The target was a DUF2007 domain-containing protein from Marispirochaeta, possibly a single domain of it.

Target sequence: MKKKKPRIGLANDIEAARFADILAQEGIPCAVISNDSSVYTGIFQLQNGWGYAEVPEEFLRQAESLLAAYRESLTE

The site was a mostly helical surface, with a hydrophobic patch bordered by polar and charged side chains. The binder was an 88-residue minibinder.

Starting sequence: SLRKFIREGIKILIKIGKAKSEKDAQEKAKELRNLAKNKLPESVKNKSSKISEAIDKIIKNLLKKPTSRSVETAILRLKIKIKLIVNS

Computed backbone of the complex, before any changes:
Amino acid sequence: MKKKKPRIGLANDIEAARFADILAQEGIPCAVISNDSSVYTGIFQLQNGWGYAEVPEEFLRQAESLLAAYRESLTE
Amino acid sequence: SLRKFIREGIKILIKIGKAKSEKDAQEKAKELRNLAKNKLPESVKNKSSKISEAIDKIIKNLLKKPTSRSVETAILRLKIKIKLIVNS
Repeated sequence: MKKKKPRIGLANDIEAARFADILAQEGIPCAVISNDSSVYTGIFQLQNGWGYAEVPEEFLRQAESLLAAYRESLTE
Repeated sequence: SLRKFIREGIKILIKIGKAKSEKDAQEKAKELRNLAKNKLPESVKNKSSKISEAIDKIIKNLLKKPTSRSVETAILRLKIKIKLIVNS
């Protein structure tokens, strides 16, 4: 049995740091986990993804929107 | 335009980070709140309340810890929050 905490995939350490800062200032708790030493079996990702953020389910949609907007801001 | 609004907001955020005293920071924060009330492009005036609320939260976080890192985060939040509000 697993209690699932929603996870948001992160591309690299720079993205993780910026996203964590944004979430903290938005008042959204998160934990950032790096996959430096291992990759969880069964996680759908491009292989050997950097890591992920865990956020409470009630903030998942907001956090995903913030990450998508952050990523868009890098290409403009 | 919205780009001009965001650019002016960023300039004021940088001024808040460079403030010499809490009173100076609060005065510059007032400038930013006034920008949000008075200088929104016509195309987004229907979102004025949400934009002002987002800006107020950005200011409050920056004033707690006015470091250059916090200014960088405030700038990112300004760009991101306005984009999300406008597209909602």

At the start, the binder's fourth helix laid Leu76, Ile80 and Leu84 across target Arg18, Ile22, Ser65, Leu66, Ala69 and Tyr70. Binder Arg69, Arg77, Lys81 and Lys83 formed salt bridges with the target's acidic residues Asp21, Glu26, Glu72 and Glu76. All structures and binding effects here were predicted by computation, with nothing measured experimentally.

## Mutant 1: N61S and I80Y

N61S with I80Y scored far below the starting design. Binder Asn61, in helix 3, had rested against target Gln25, and binder Ile80 against target Ala69 and Tyr70. The mutant could not be placed reliably. A bulky tyrosine may have fitted the patch poorly, but its effect could not be separated from the serine's.

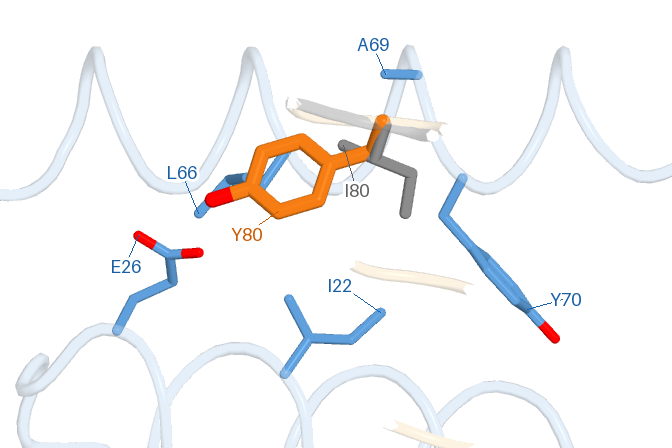
I80Y overlaid on the earlier pose near target Ile22, Leu66, Ala69 and Tyr70, with the old side chain gray, the new one orange and target residues blue. Only one of the repeated predictions is pictured each time, with dashes for its possible hydrogen bonds; a bond that most other predictions lack is treated as absent in the text.

## Mutant 2: T73I and R77L

T73I and R77L made binding far less likely, by the model. Binder Thr73 had packed against target Asp21 and Gln25, while binder Arg77 hydrogen-bonded to Gln25 and paired with target Glu26. No dependable complex emerged, plausibly because two hydrocarbon side chains could not satisfy this polar edge.

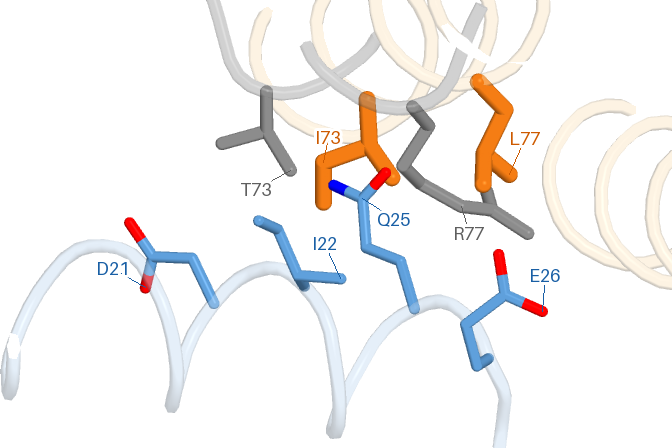
R77L and T73I overlaid on the earlier pose, beside target Asp21, Ile22, Gln25 and Glu26.

## Mutant 3: I80F and K81E

The I80F and K81E mutant also scored far below the start, with no clear binding position. Binder Lys81 had formed a salt bridge with target Glu26, which a glutamate would be expected to repel. Phenylalanine may also have crowded target Ala69 and Tyr70.

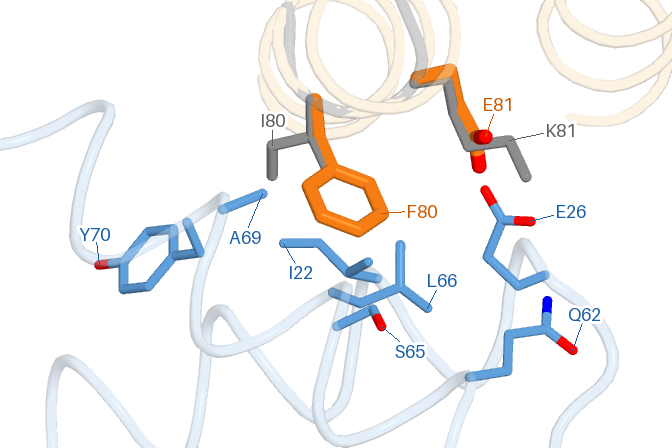
I80F and K81E overlaid on the earlier pose, near target Glu26, Leu66, Ala69 and Tyr70.

## Mutant 4: A74M and L84I

With A74M and L84I, the design was far less likely to bind than the start, by the model. Binder Ala74 had made no lasting target contact, whereas Leu84 had covered target Ser65, Leu66 and Ala69. The mutant's placement was uncertain, and either methionine's bulk or isoleucine's different branching could have disturbed the fit.

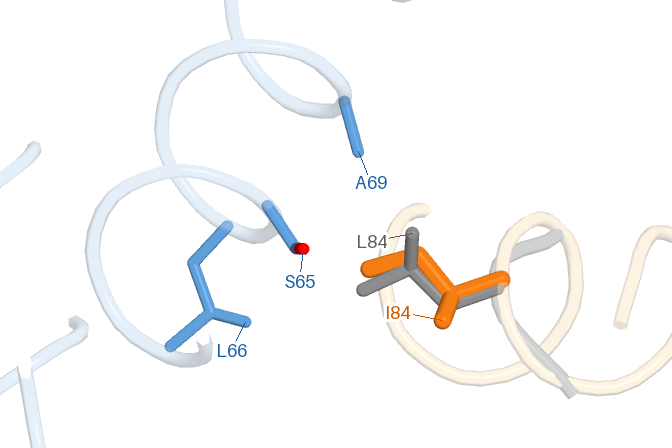
L84I overlaid on the earlier pose, against target Ser65, Leu66 and Ala69.

## Mutant 5: S68P and S70N

S68P plus S70N scored above the start and became the running best. Neither serine, both early in binder helix 4, had consistently touched the target. Pro68 did not either, and Asn70 only grazed target Gln25, so the contacts explained little. Proline can favor the beginning of a helix, which might have helped.

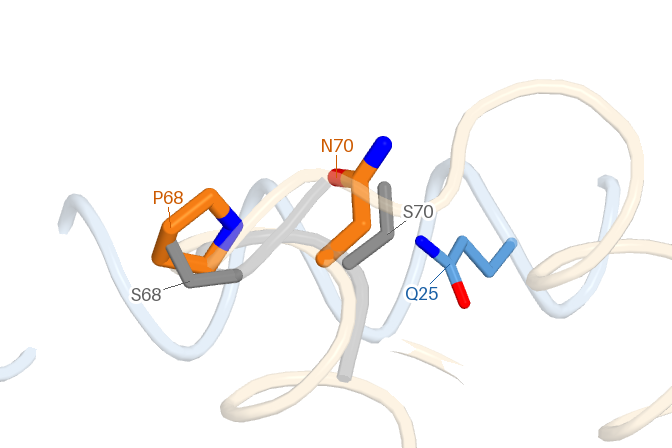
S70N and S68P, shown with target Gln25.

## Mutant 6: K81V and K83R

K81V with K83R scored far below the running best. Binder Lys81 and Lys83 had formed salt bridges with target Glu26 and Glu72, respectively. Valine removed the first charge and arginine preserved the second, but without a trustworthy pose the new contacts were unknown.

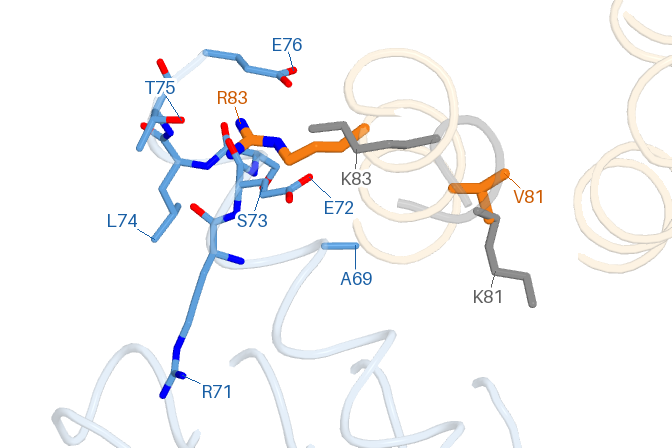
K83R and K81V overlaid on the earlier pose, with target residues including Ala69, Glu72 and Glu76.

## Mutant 7: N46D and K79R

N46D and K79R scored about level with the running best and were not kept. Binder position 46, in a loop, had no stable target contact before or after. Binder Arg79 gained a hydrogen bond to the backbone of target Ser73, while binder Arg77 lost its packing against target Ile22.

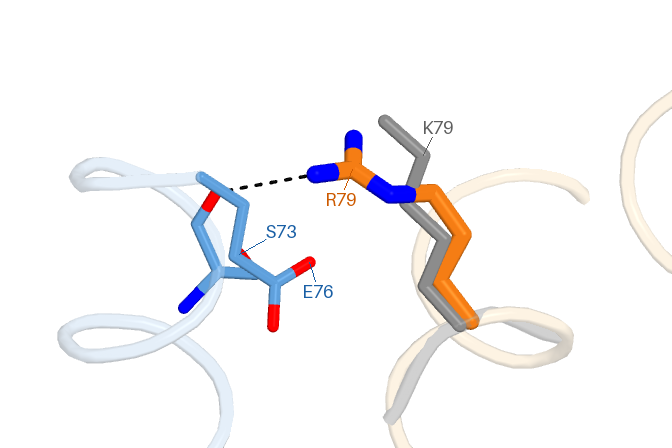
K79R beside target Ser73 and Glu76.

## Mutant 8: K83R

K83R alone left the design about as likely to bind, by the model, and was not carried forward. Arginine kept the salt bridge to target Glu72, added one to Glu76 and packed against Ala69 and Glu72, without evident benefit. Its being tolerated pointed to K81V as the likely problem in mutant 6.

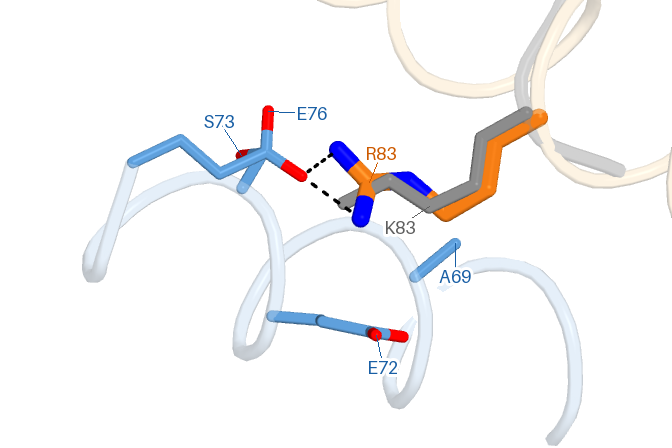
K83R among target Ala69, Glu72, Ser73 and Glu76.

## Mutant 9: N61Y and L76E

The combination of N61Y and L76E scored far below the running best. Binder Asn61 had touched target Gln25, and binder Leu76 had lain against target Arg18, Ile22 and Tyr70. No convincing arrangement remained. Burying a carboxylate in largely hydrophobic surroundings was probably costly, although the new tyrosine may have contributed.

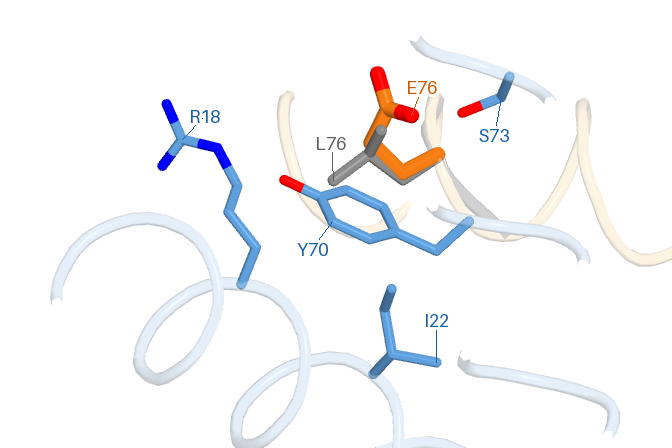
L76E overlaid on the earlier pose, near target Arg18, Ile22, Tyr70 and Ser73.

## Mutant 10: I80M

I80M scored below the running best. Methionine retained isoleucine's contacts with target Leu66, Ala69 and Tyr70 and also reached Ile22. However, binder Arg77 lost its Ile22 contact and its hydrogen bond to the backbone of target Gln25. That lost bond, or the cost of ordering a more flexible side chain, may have outweighed the extra packing.

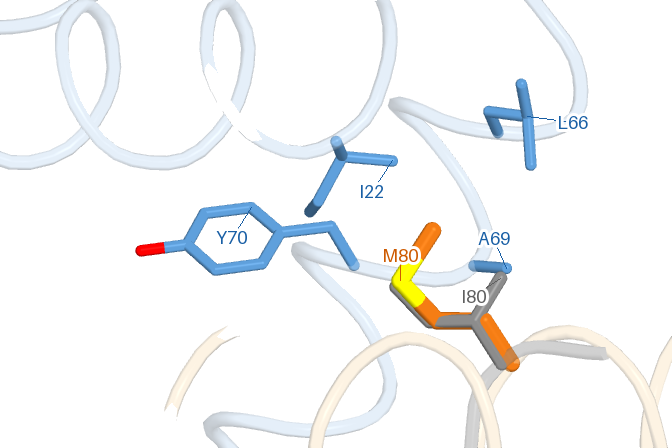
I80M against target Ile22, Leu66, Ala69 and Tyr70.

## Mutant 11: N61E and K65D

By the model, N61E and K65D made binding more likely, and both joined the running best. Binder Glu61 lay against target Gln25 as asparagine had, and loop position 65 still made no persistent contact. Binder Arg77 shifted its packing from target Ile22 to Glu26, and binder Ile80 from target Tyr70 to Ile22. These shifts did not clearly explain the gain. Reducing the lysine-rich binder's positive charge might have steadied its fold.

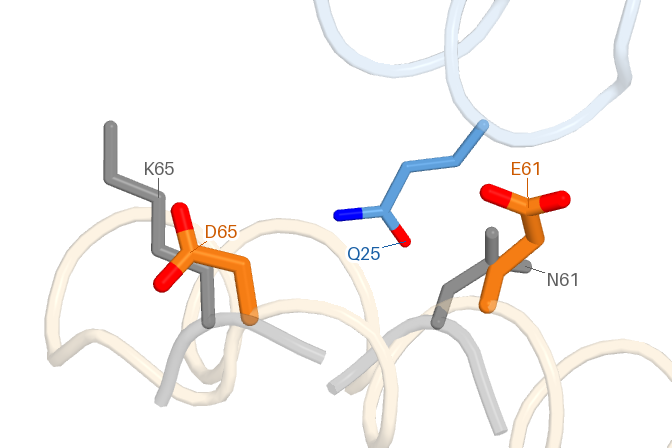
N61E and K65D, shown with target Gln25.

## Mutant 12: T73V and R77L

T73V with R77L scored far below the new running best. Binder Thr73 had contacted target Asp21, Ile22 and Gln25, and binder Arg77 had held target Gln25 and Glu26. Valine nearly matched threonine's shape, yet the complex was unresolved, as in mutant 2. This cast suspicion on the shared R77L without isolating it.

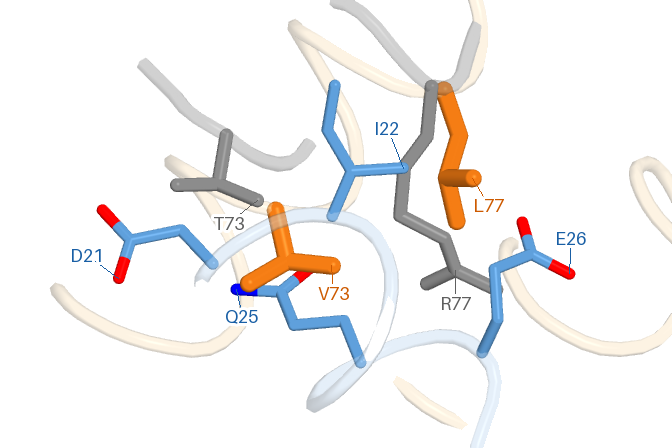
R77L and T73V overlaid on the earlier pose, beside target Asp21, Ile22, Gln25 and Glu26.

## Mutant 13: L84T

L84T was far less likely to bind than the running best, by the model. Threonine kept none of leucine's contacts with target Ser65, Leu66 and Ala69. Binder Ile80 also lost target Ile22 and Leu66 while regaining Tyr70. The shorter, more polar side chain apparently could not anchor this end of the helix.

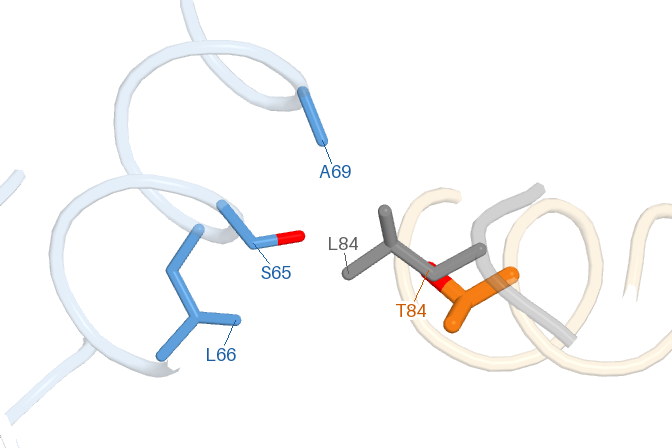
L84T with target Ser65, Leu66 and Ala69.

## Mutant 14: R77H

On its own, R77H scored far below the running best. Arginine had hydrogen-bonded to both the side chain and backbone of target Gln25 and formed a salt bridge with Glu26. Histidine yielded no reliable pose, presumably because it was too short and too seldom charged to do the same.

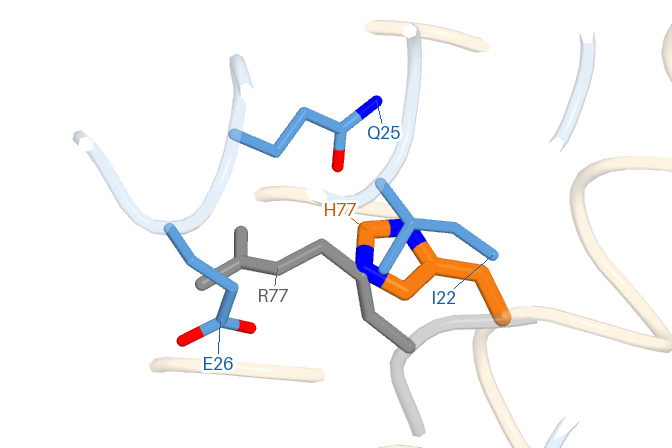
R77H near target Ile22, Gln25 and Glu26.

## Mutant 15: R77T

R77T likewise scored far below the running best. Threonine still touched target Gln25 but lost the hydrogen bonds and the Glu26 salt bridge. Binder Lys57 now packed against target Glu26 and bonded to its backbone, while binder Thr73 and Ile80 lost target Ile22, with Ile80 regaining target Tyr70. The new contacts seemed a poor substitute for arginine's.

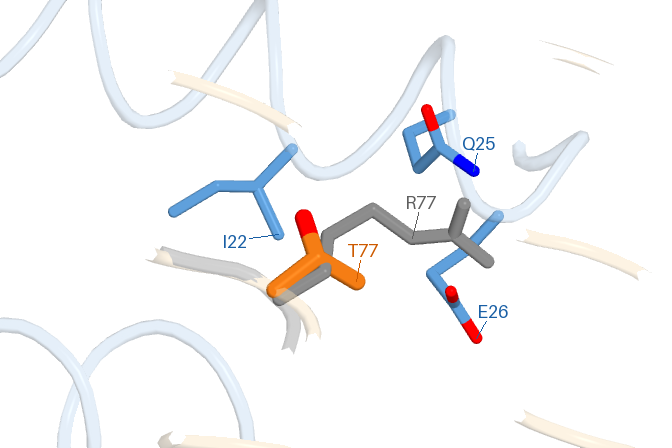
R77T near target Ile22, Gln25 and Glu26.

## Mutant 16: R77N and K81R

R77N and K81R together left binding far less likely, by the model. Both original binder residues had paired with target Glu26, and the mutant found no well-defined position. Keeping a positive charge at binder position 81 was not enough with a short, neutral amide at 77, though K81R was never tested alone.

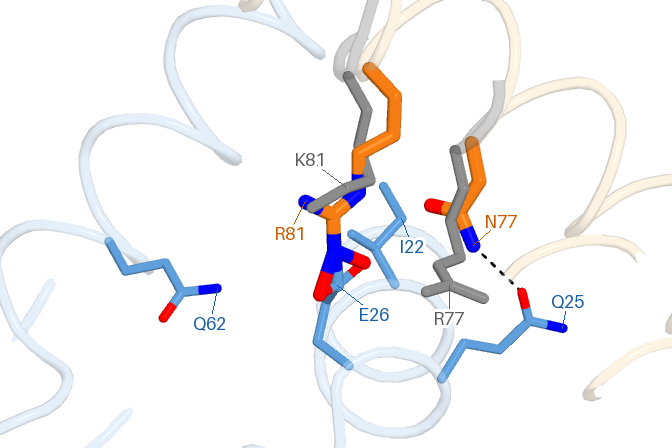
R77N and K81R with target Ile22, Gln25, Glu26 and Gln62.

## Mutant 17: L76W

L76W scored above the running best and was kept. Leucine had been touching target Ile22 and Tyr70; tryptophan held both and extended to Arg18, Ser73 and Leu74. Binder Ile80 also regained target Tyr70, and binder Lys83 settled against target Ala69. The broad indole ring probably covered surface that leucine had left open.

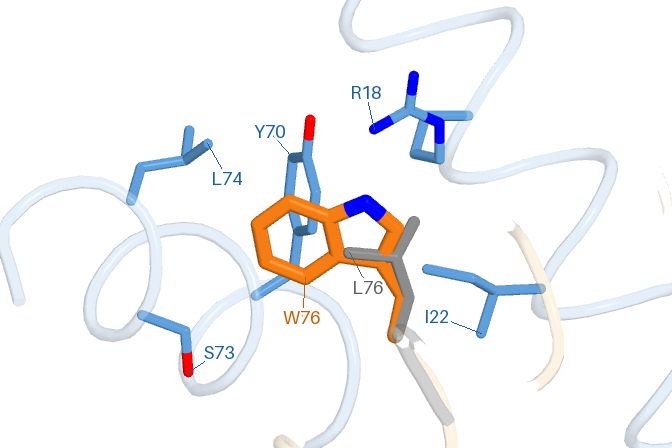
L76W among target Arg18, Ile22, Tyr70, Ser73 and Leu74.

## The final design

The overall best was mutant 17, carrying N61E, K65D, S68P, S70N and L76W. It scored far above the start, and its interface was predicted with confidence.

Final sequence: SLRKFIREGIKILIKIGKAKSEKDAQEKAKELRNLAKNKLPESVKNKSSKISEAIDKIIKELLKDPTPRNVETAIWRLKIKIKLIVNS

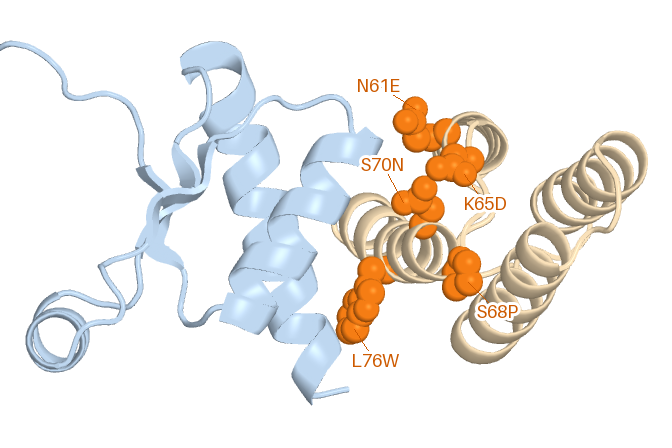
The whole final complex, with the target pale blue, the binder pale orange and side chains that differ from the start as orange spheres.

The predictions favored a hydrophobic stripe along binder helix 4. This meant a large aromatic at 76, spanning target Arg18, Ile22, Tyr70, Ser73 and Leu74; isoleucine at 80, over target Ile22, Leu66, Ala69 and Tyr70; and leucine at 84, reaching target Ser65, Leu66 and Ala69.

Beside the stripe, they favored long, positive side chains: binder Arg77 at target Gln25 and Glu26, and probably binder Lys81 at Glu26 too. Binder position 83 accepted lysine or arginine near target Glu72 and Glu76. The binder pairs Pro68 with Asn70 and Glu61 with Asp65 were also preferred, for unclear reasons.

The clearest things to avoid, by the model, were shorter replacements for binder Arg77, threonine at 84 and, less severely, methionine at 80. Aromatics at 80, glutamate at 76 and loss of the positive charge at 81 also looked unfavorable, though only paired mutations tested them. Extra contacts alone did not ensure better predicted binding.